# Fitting a minibinder to an RNA 2',3'-cyclic phosphodiesterase

The target, RNA 2',3'-cyclic phosphodiesterase from Salisediminibacterium halotolerans: MSTSHTFIAIPLAEKLFDTGVYYQNQLDLRTYCKKLVHPDDFHLTLLFLGGCETALRDRIWQDVRQETAGMEKFSLTIRRLNFFGKPNRPRVLFLEPENNYTLHETAETIRKIAAKQGFSADDRPFRPHMTLAKKWRDAKQDWPAKKRPLPSTIEPVTVTAERISLFKIHPERKQKYEELATIWFKEPERRD

The starting minibinder, 63 residues long: MYHEDEDTKILSYIAEVEFKDGSIREAWVGVLIEDGETFVNVSDLDTREPVTEEVKRILKRVR

Computed backbone of the complex, before any changes:
């Protein structure tokens, strides 16, 4: 059986490639962090499946397809840069969307589907984010947080969430995520 | 618990938090587990501003 990890996410590379790369460069994250997220891998995770057995994963995905059929594309606004860890040695740096009802409902729907199939997903509440870089290098100087604090508010970027995808992780690759399947959202019915 | 990838896990929740100025309010708490180490971050509930250095203690999970 496969030991590959999988997850369900909104791919964001096509819409946020330039924005993500801008902040990776602005903060020199290639220099400071061991793991820079490849821009083609930018995404917003909805459910991490991990090493979930293929049969269970496929049942979850099939039900997700059925339950999200007919969902319309929706807007996301990215407004914040944030981090986990210490401000002078962050462990994860990421962009954060504004609160979005449709995004949260989609994640909740997927979580309920997975639970109904027997997958244990117990993280709540949902806090969406798009990771830029991870694992501050031990050998590098601290980020000078007092003199040059990490930005918390960024110029807002509004993008359209167009699909959800099932991804497989290839840890050995530079560009790590293989899109196994995709569910495309529909165009909104009215435009005024 | 959210998994960031195969070796990094994040648990986020909302809790009652006591701050060094004596105030108590709800805030986002993020717990990152990476290679056996744990990091705790607290963010303002509405603005998401990092406020970890202002925290006296985390009282109880609300959601």

Picture the site first. The target offered nonpolar surface at F48, F83, F84, V92 and P125, amid many basic side chains, including K35, R80, R91, R127, K134 and K135. The binder met it with strands and their connecting loops.

All structures and binding effects here were computed, and would need confirming by experiment. Each variant was made from the current lead and compared with it, and only improvements were carried forward.

## The strands and flanking loops

We began with R61A, in the binder's fifth strand, where arginine only grazed the target's R124 and P125. The predicted consequence was weakened binding. The variant could not be placed reliably on the target, and such faint contacts did not explain the loss.

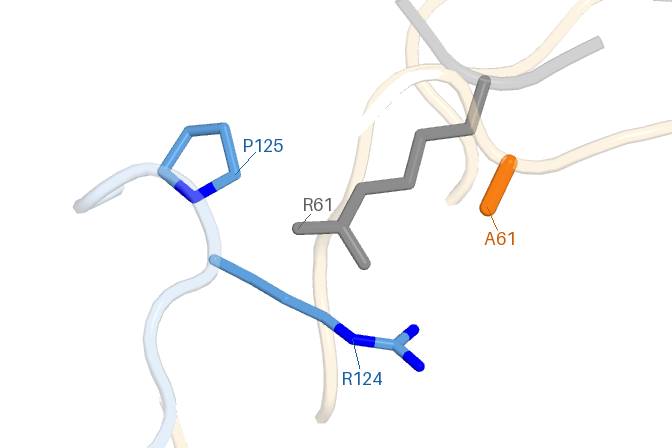
R61A beside target R124 and P125, with the old side chain gray, the new one orange and target residues blue. Dashes in these pictures mark polar contacts in a single prediction; some don't hold up in repeat predictions, and the text doesn't count them.

Next came E4D with N41L. In the first strand, E4 had touched target V92 and hydrogen-bonded to H129 and T131. In the fourth, N41 had rested on target F84 and G85, bonding to the G85 backbone. The computed effect was reduced engagement, with no dependable pose. Aspartate has a shorter reach and leucine's side chain cannot hydrogen-bond, so either might have been responsible.

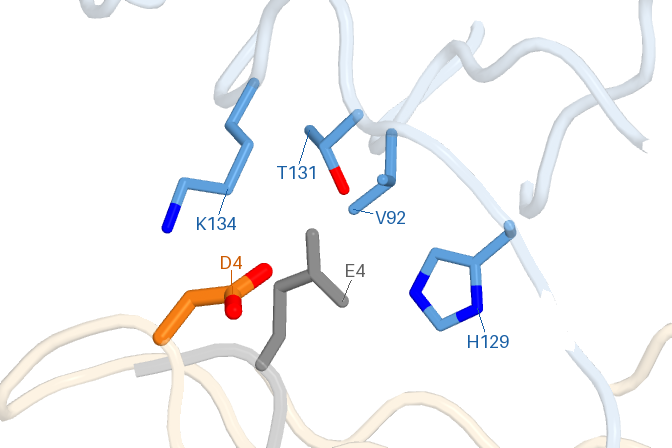
E4D with target V92, H129, T131 and K134.

I10F enlarged a second-strand residue that lay against target F84. When it was introduced into the current lead, predicted binding declined. No clear pose emerged, but a rigid ring may have been too bulky for the space isoleucine filled.

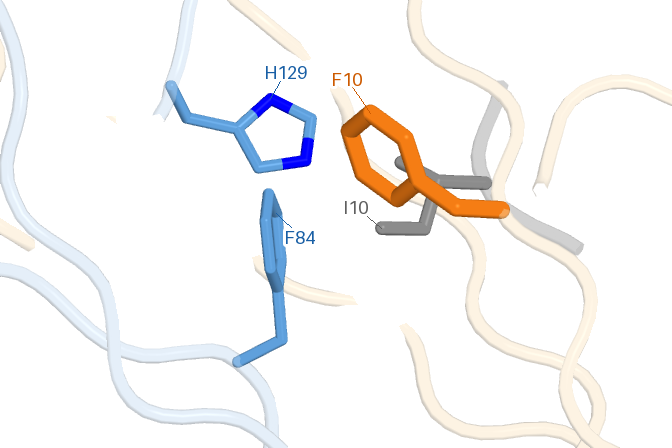
I10F with target F84 and H129.

F39T replaced a fourth-strand ring that covered target G85 and R91. With this mutation, modelled binding came out weaker than for the current lead. The placement was uncertain. Glycine leaves the backbone exposed, and threonine was probably too small to cover it.

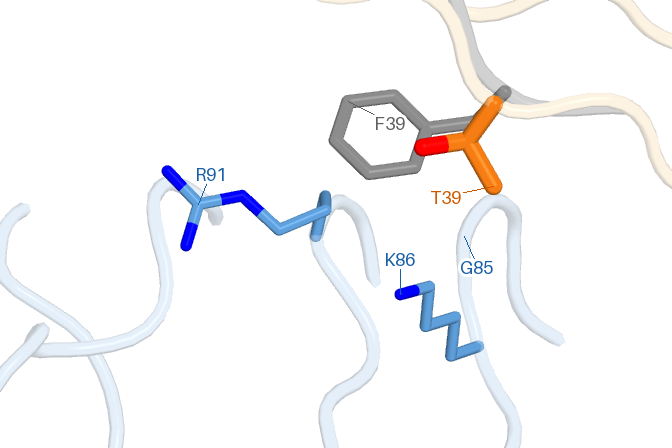
F39T with target G85, K86 and R91.

H3P arrived with R48S. The binder's H3 had touched target F48, while its loop residue R48 lay along target R80, formed a salt bridge with E96 and hydrogen-bonded to N99 and, through its backbone, N82. The predicted outcome against the current lead was a loss, without a reliable pose. Proline could have disturbed the first strand, and serine lacked arginine's reach.

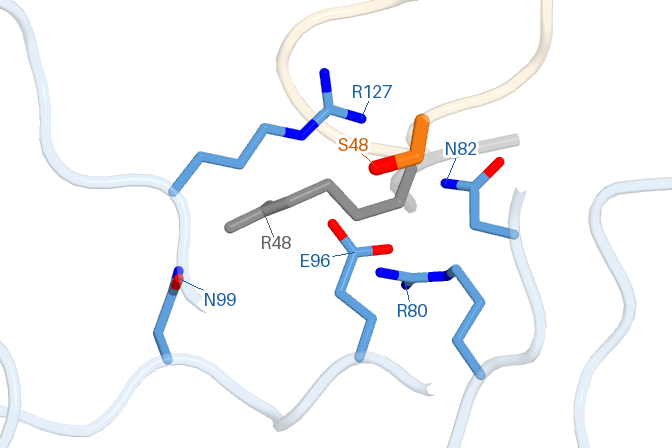
R48S with target R80, N82, E96, N99 and R127.

S12T added a methyl group in the second strand, where serine leaned on target R127. As far as predicted binding went, it was beneficial, and this variant became the current lead. T12 hydrogen-bonded to the backbone of target P125. Threonine suits strands, and its branch may have helped orient the hydroxyl.

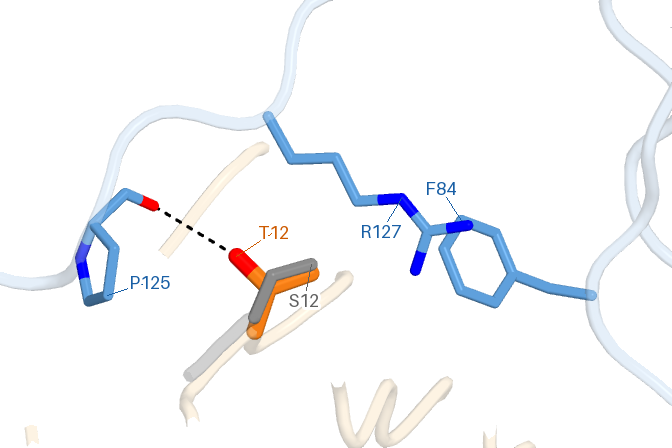
S12T with target F84, P125 and R127.

F39P and R63T changed the ring over target G85 and R91 and the binder's terminal residue, which touched target P125. The computed consequence was greatly weakened binding, with no trustworthy placement. As with threonine at 39, lost coverage was plausible, and proline also removes a backbone hydrogen-bond donor. R63T could have contributed too.

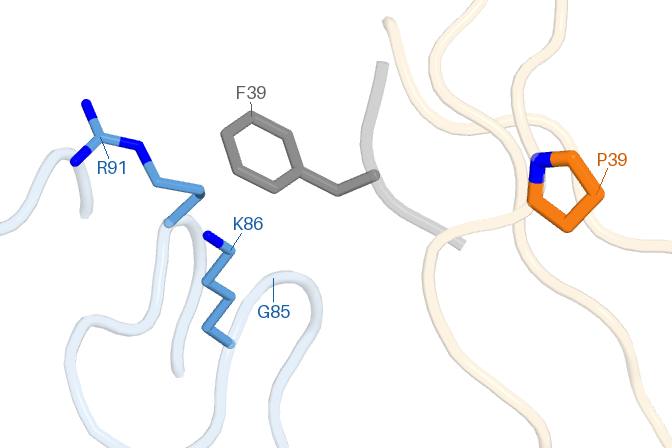
F39P overlaid on the earlier pose, with target G85, K86 and R91.

Then came E4K with P50A. E4 had contacted target V92, H129 and T131, and the loop residue P50 sat on target F83. The predicted effect on engagement was a steep reduction, and the pose was unresolved. Lysine may have been repelled near target K134, while alanine may have loosened the loop.

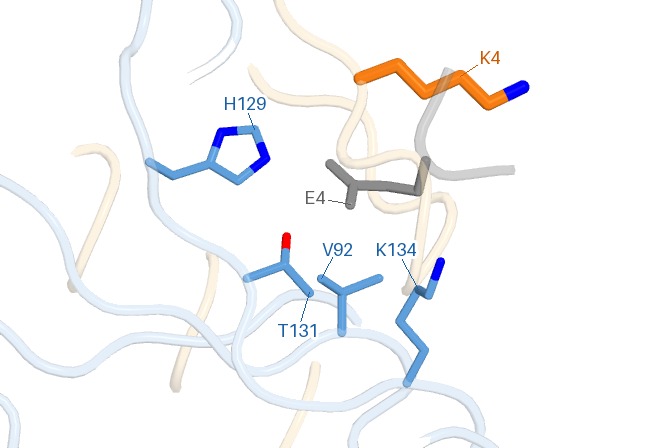
E4K overlaid on the earlier pose, with target V92, H129, T131 and K134.

## Around target R80 and P125

R48K and E49Y changed neighbours in that loop. R48 had its salt bridge with target E96, although it lay near the like charges of R80 and R127, and E49 hydrogen-bonded to target S152. When the pair entered the current lead, predicted binding fell sharply.

K48 kept much of arginine's packing and the bond to target N99, but lacked the salt bridge. Y49 lay against target R80 and P151 and bonded to T153. Elsewhere, T12 lost its bond to target P125, and F39 left G85. The new contacts apparently could not make up for the old ones, though neither mutation was tested alone.

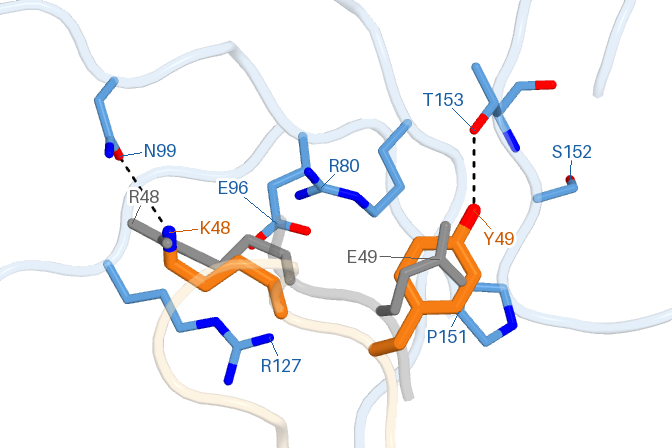
R48K and E49Y with target R80, E96, N99, P151, S152 and T153.

Y13Q altered a second-strand residue that just brushed target R124 and P125, and its partner P50D replaced the proline on target F83. With both, modelled binding came out far weaker, and no convincing pose was found. Both variants lacking P50 thus fared badly, suggesting that its rigid, nonpolar ring mattered, although each carried another mutation.

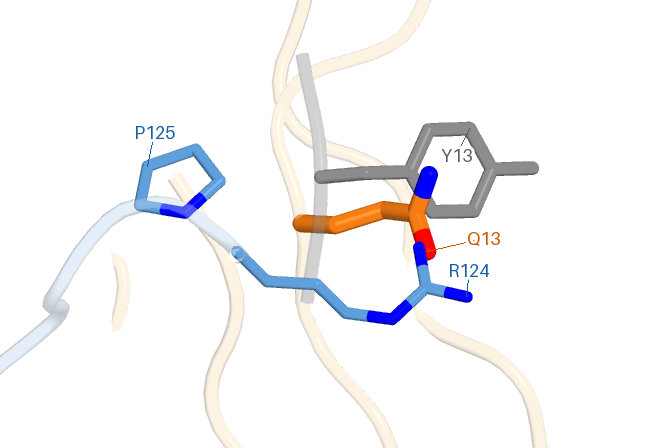
Y13Q overlaid on the earlier pose, with target R124 and P125.

R63D reversed the charge of the terminal side chain beside target P125. Measured against nothing but the current lead's model, the predicted outcome was a loss. D63 still touched P125, so the contacts offered no explanation.

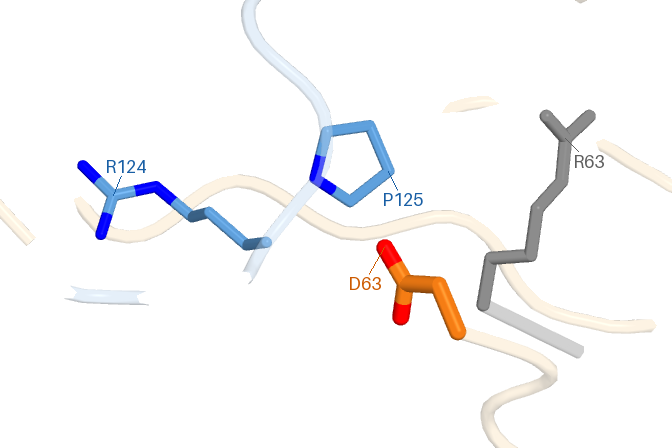
R63D with target R124 and P125.

## The binder's first strand

Now consider Y2I with H3Y. Y2 had rested on target F126 and bonded to the backbone of R127, while H3 lay on target F48. For predicted binding, the pair was beneficial, and both mutations joined S12T in the current lead. Yet I2 only skimmed target F48, D122 and R124, Y3 hardly reached K134, and binder R61 lost its packing on R124. These contacts did not account for the gain.

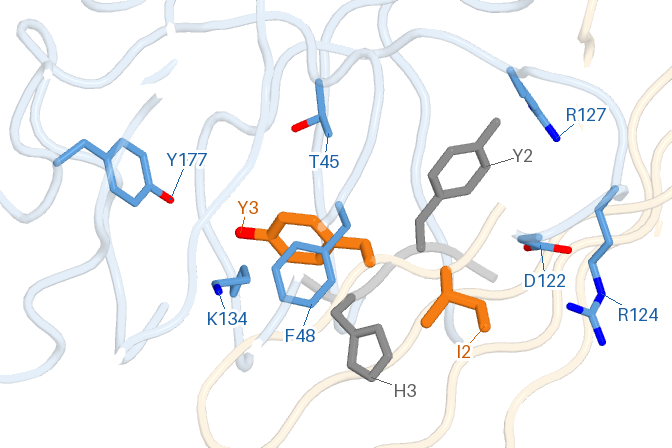
Y2I and H3Y with target residues including F48, D122, R124, R127 and K134.

E4V and D35Q removed two acids. By now E4 lay against target F48, without its earlier hydrogen bonds, and the loop residue D35 paired with target K135. The predicted consequence was strengthened binding, and both were kept.

V4 nestled against target V92 and K134, bonding to K134 through its own backbone, while Q35 made no lasting contact. I2 reached target F84 and Y3 bonded to H5, although binder D5, L32 and F39 lost contacts with K134, V92 and R91, respectively. Valine, nonpolar and at home in strands, may have reseated this segment. Its share was not isolated, however, and aspartate and lysine had been tried with different neighbours.

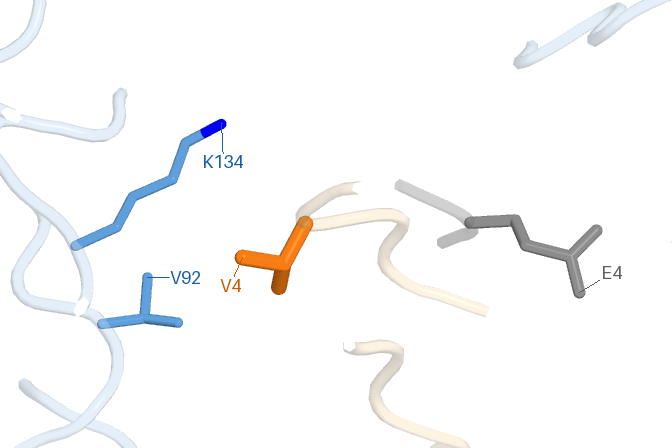
E4V with target V92 and K134, the old binder overlaid on the new pose.

## The sheet facing target F84, R91 and R127

L11E and F39I changed a second-strand leucine on target R124 and the ring now covering target G85 and K86. The computed effect was reduced engagement. E11 added a salt bridge to R124, I39 kept the ring's partners, and binder E37 paired with K86. But Y3 lost target H5 and D5 lost K35, so weaker anchoring of the first strand may have outweighed the new charge pairs.

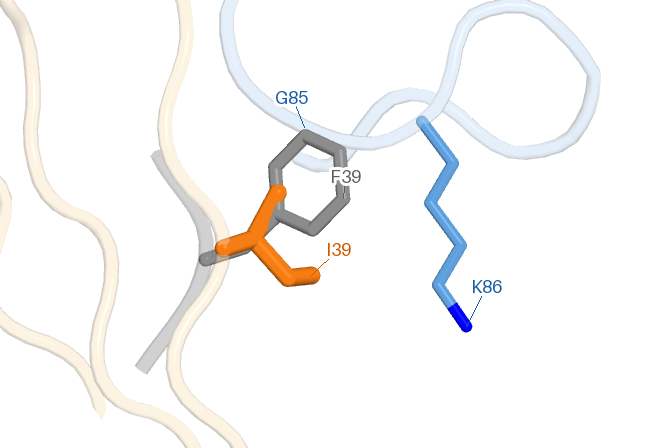
F39I with target G85 and K86.

L32D came with R63K. In the third strand, L32 had pressed against target F84 and R91, while R63 scarcely met P125. When these were introduced, predicted binding dropped steeply, leaving no credible pose. The cost of burying a charge against F84 seemed the likelier cause, though position 63 had also proved sensitive.

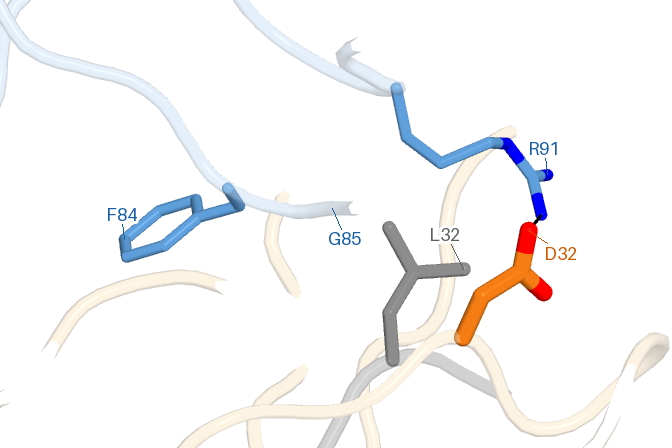
L32D with target F84, G85 and R91.

S43L replaced a fourth-strand serine that hydrogen-bonded to target R127. With this mutation alone, modelled binding came out far weaker than for the current lead. The binder could not be positioned with confidence. Leucine removed the hydroxyl and probably crowded the arginine.

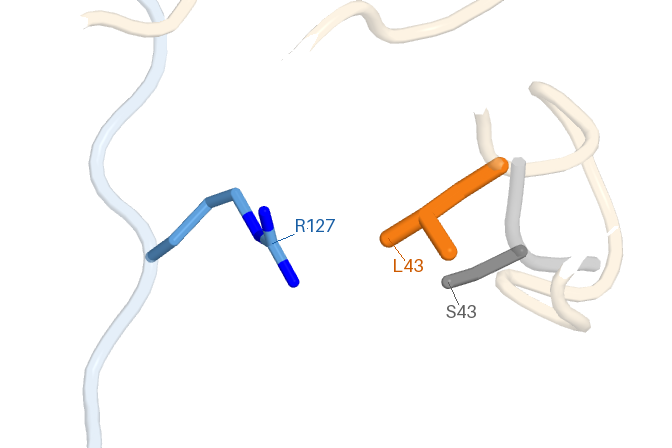
S43L with target R127.

D7S changed a loop residue at the fringe of target K135, and L32V shortened the leucine on target F84 and R91. The predicted outcome was a wash, so the current lead stayed. S7 hydrogen-bonded to K135, and V32 kept leucine's partners. Added packing by binder V4, D5 and T12 may have offset lost contacts with target H5 and F83. Unlike aspartate, valine kept position 32 nonpolar.

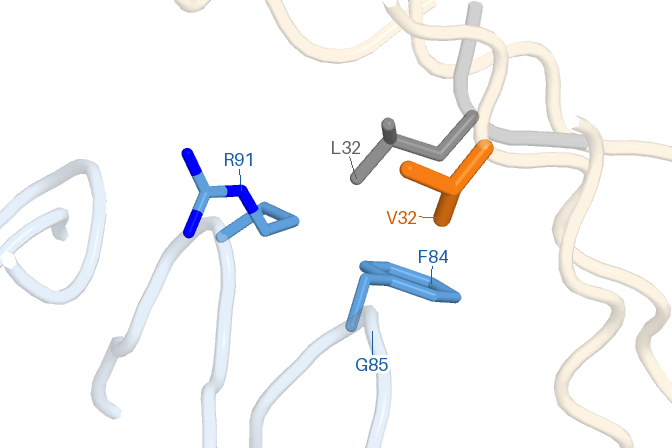
L32V with target F84, G85 and R91.

E34L replaced a third-strand glutamate that formed salt bridges with target R91 and K135. As far as predicted binding went, it was severely detrimental. L34 touched both residues but could not pair with their charges, and binder I2, Y3 and V4 lost interactions too. New salt bridges from binder D5 and E37 apparently did not compensate, suggesting that the placement of the acid mattered.

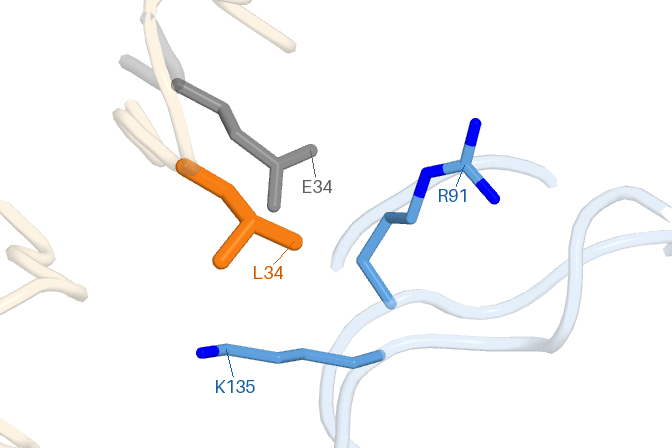
E34L with target R91 and K135.

## The whole interface

The best design carried Y2I, H3Y, E4V, S12T and D35Q, and was predicted to bind far better than the start, with a confidently modelled interface.

Its sequence: MIYVDEDTKILTYIAEVEFKDGSIREAWVGVLIEQGETFVNVSDLDTREPVTEEVKRILKRVR

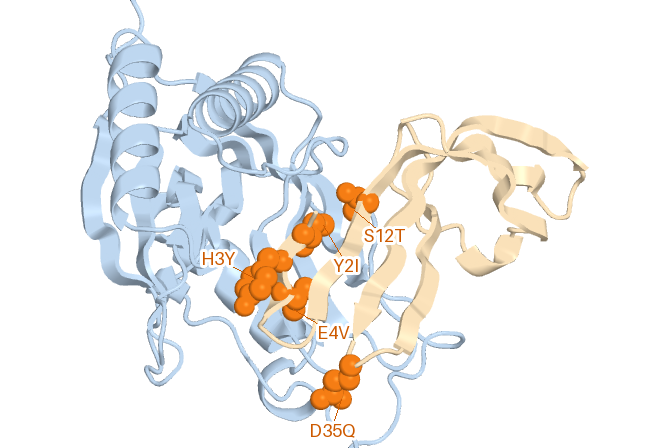
The final complex, with the target pale blue, the binder pale orange and side chains changed from the start as orange spheres.

So what did this target want? Across the binder's sheet, the predictions favored nonpolar side chains of suitable size: isoleucine at 10 and leucine, or perhaps valine, at 32 against target F84, and phenylalanine at 39 over G85 and K86. Beside them they favored an acid at 34 for target R91 and K135, and a small hydroxyl at 43 for R127. Threonine at 12 also helped, although its bond to target P125 did not persist in the final model.

The evidence for the edges came from paired mutations and was less certain. There the predictions favored I2 on target F84, Y3 at H5, and V4 against V92 and K134, along with keeping N41 at the G85 backbone and the binder's R48, E49 and P50 along target R80, E96 and F83.

They disfavored proline in the strands, extra bulk at 10 or 43, charge at 32 and loss of the acid at 34. Even on so basic a site, adding acids was no general remedy: the predictions favored charge in particular places, supported by close nonpolar packing.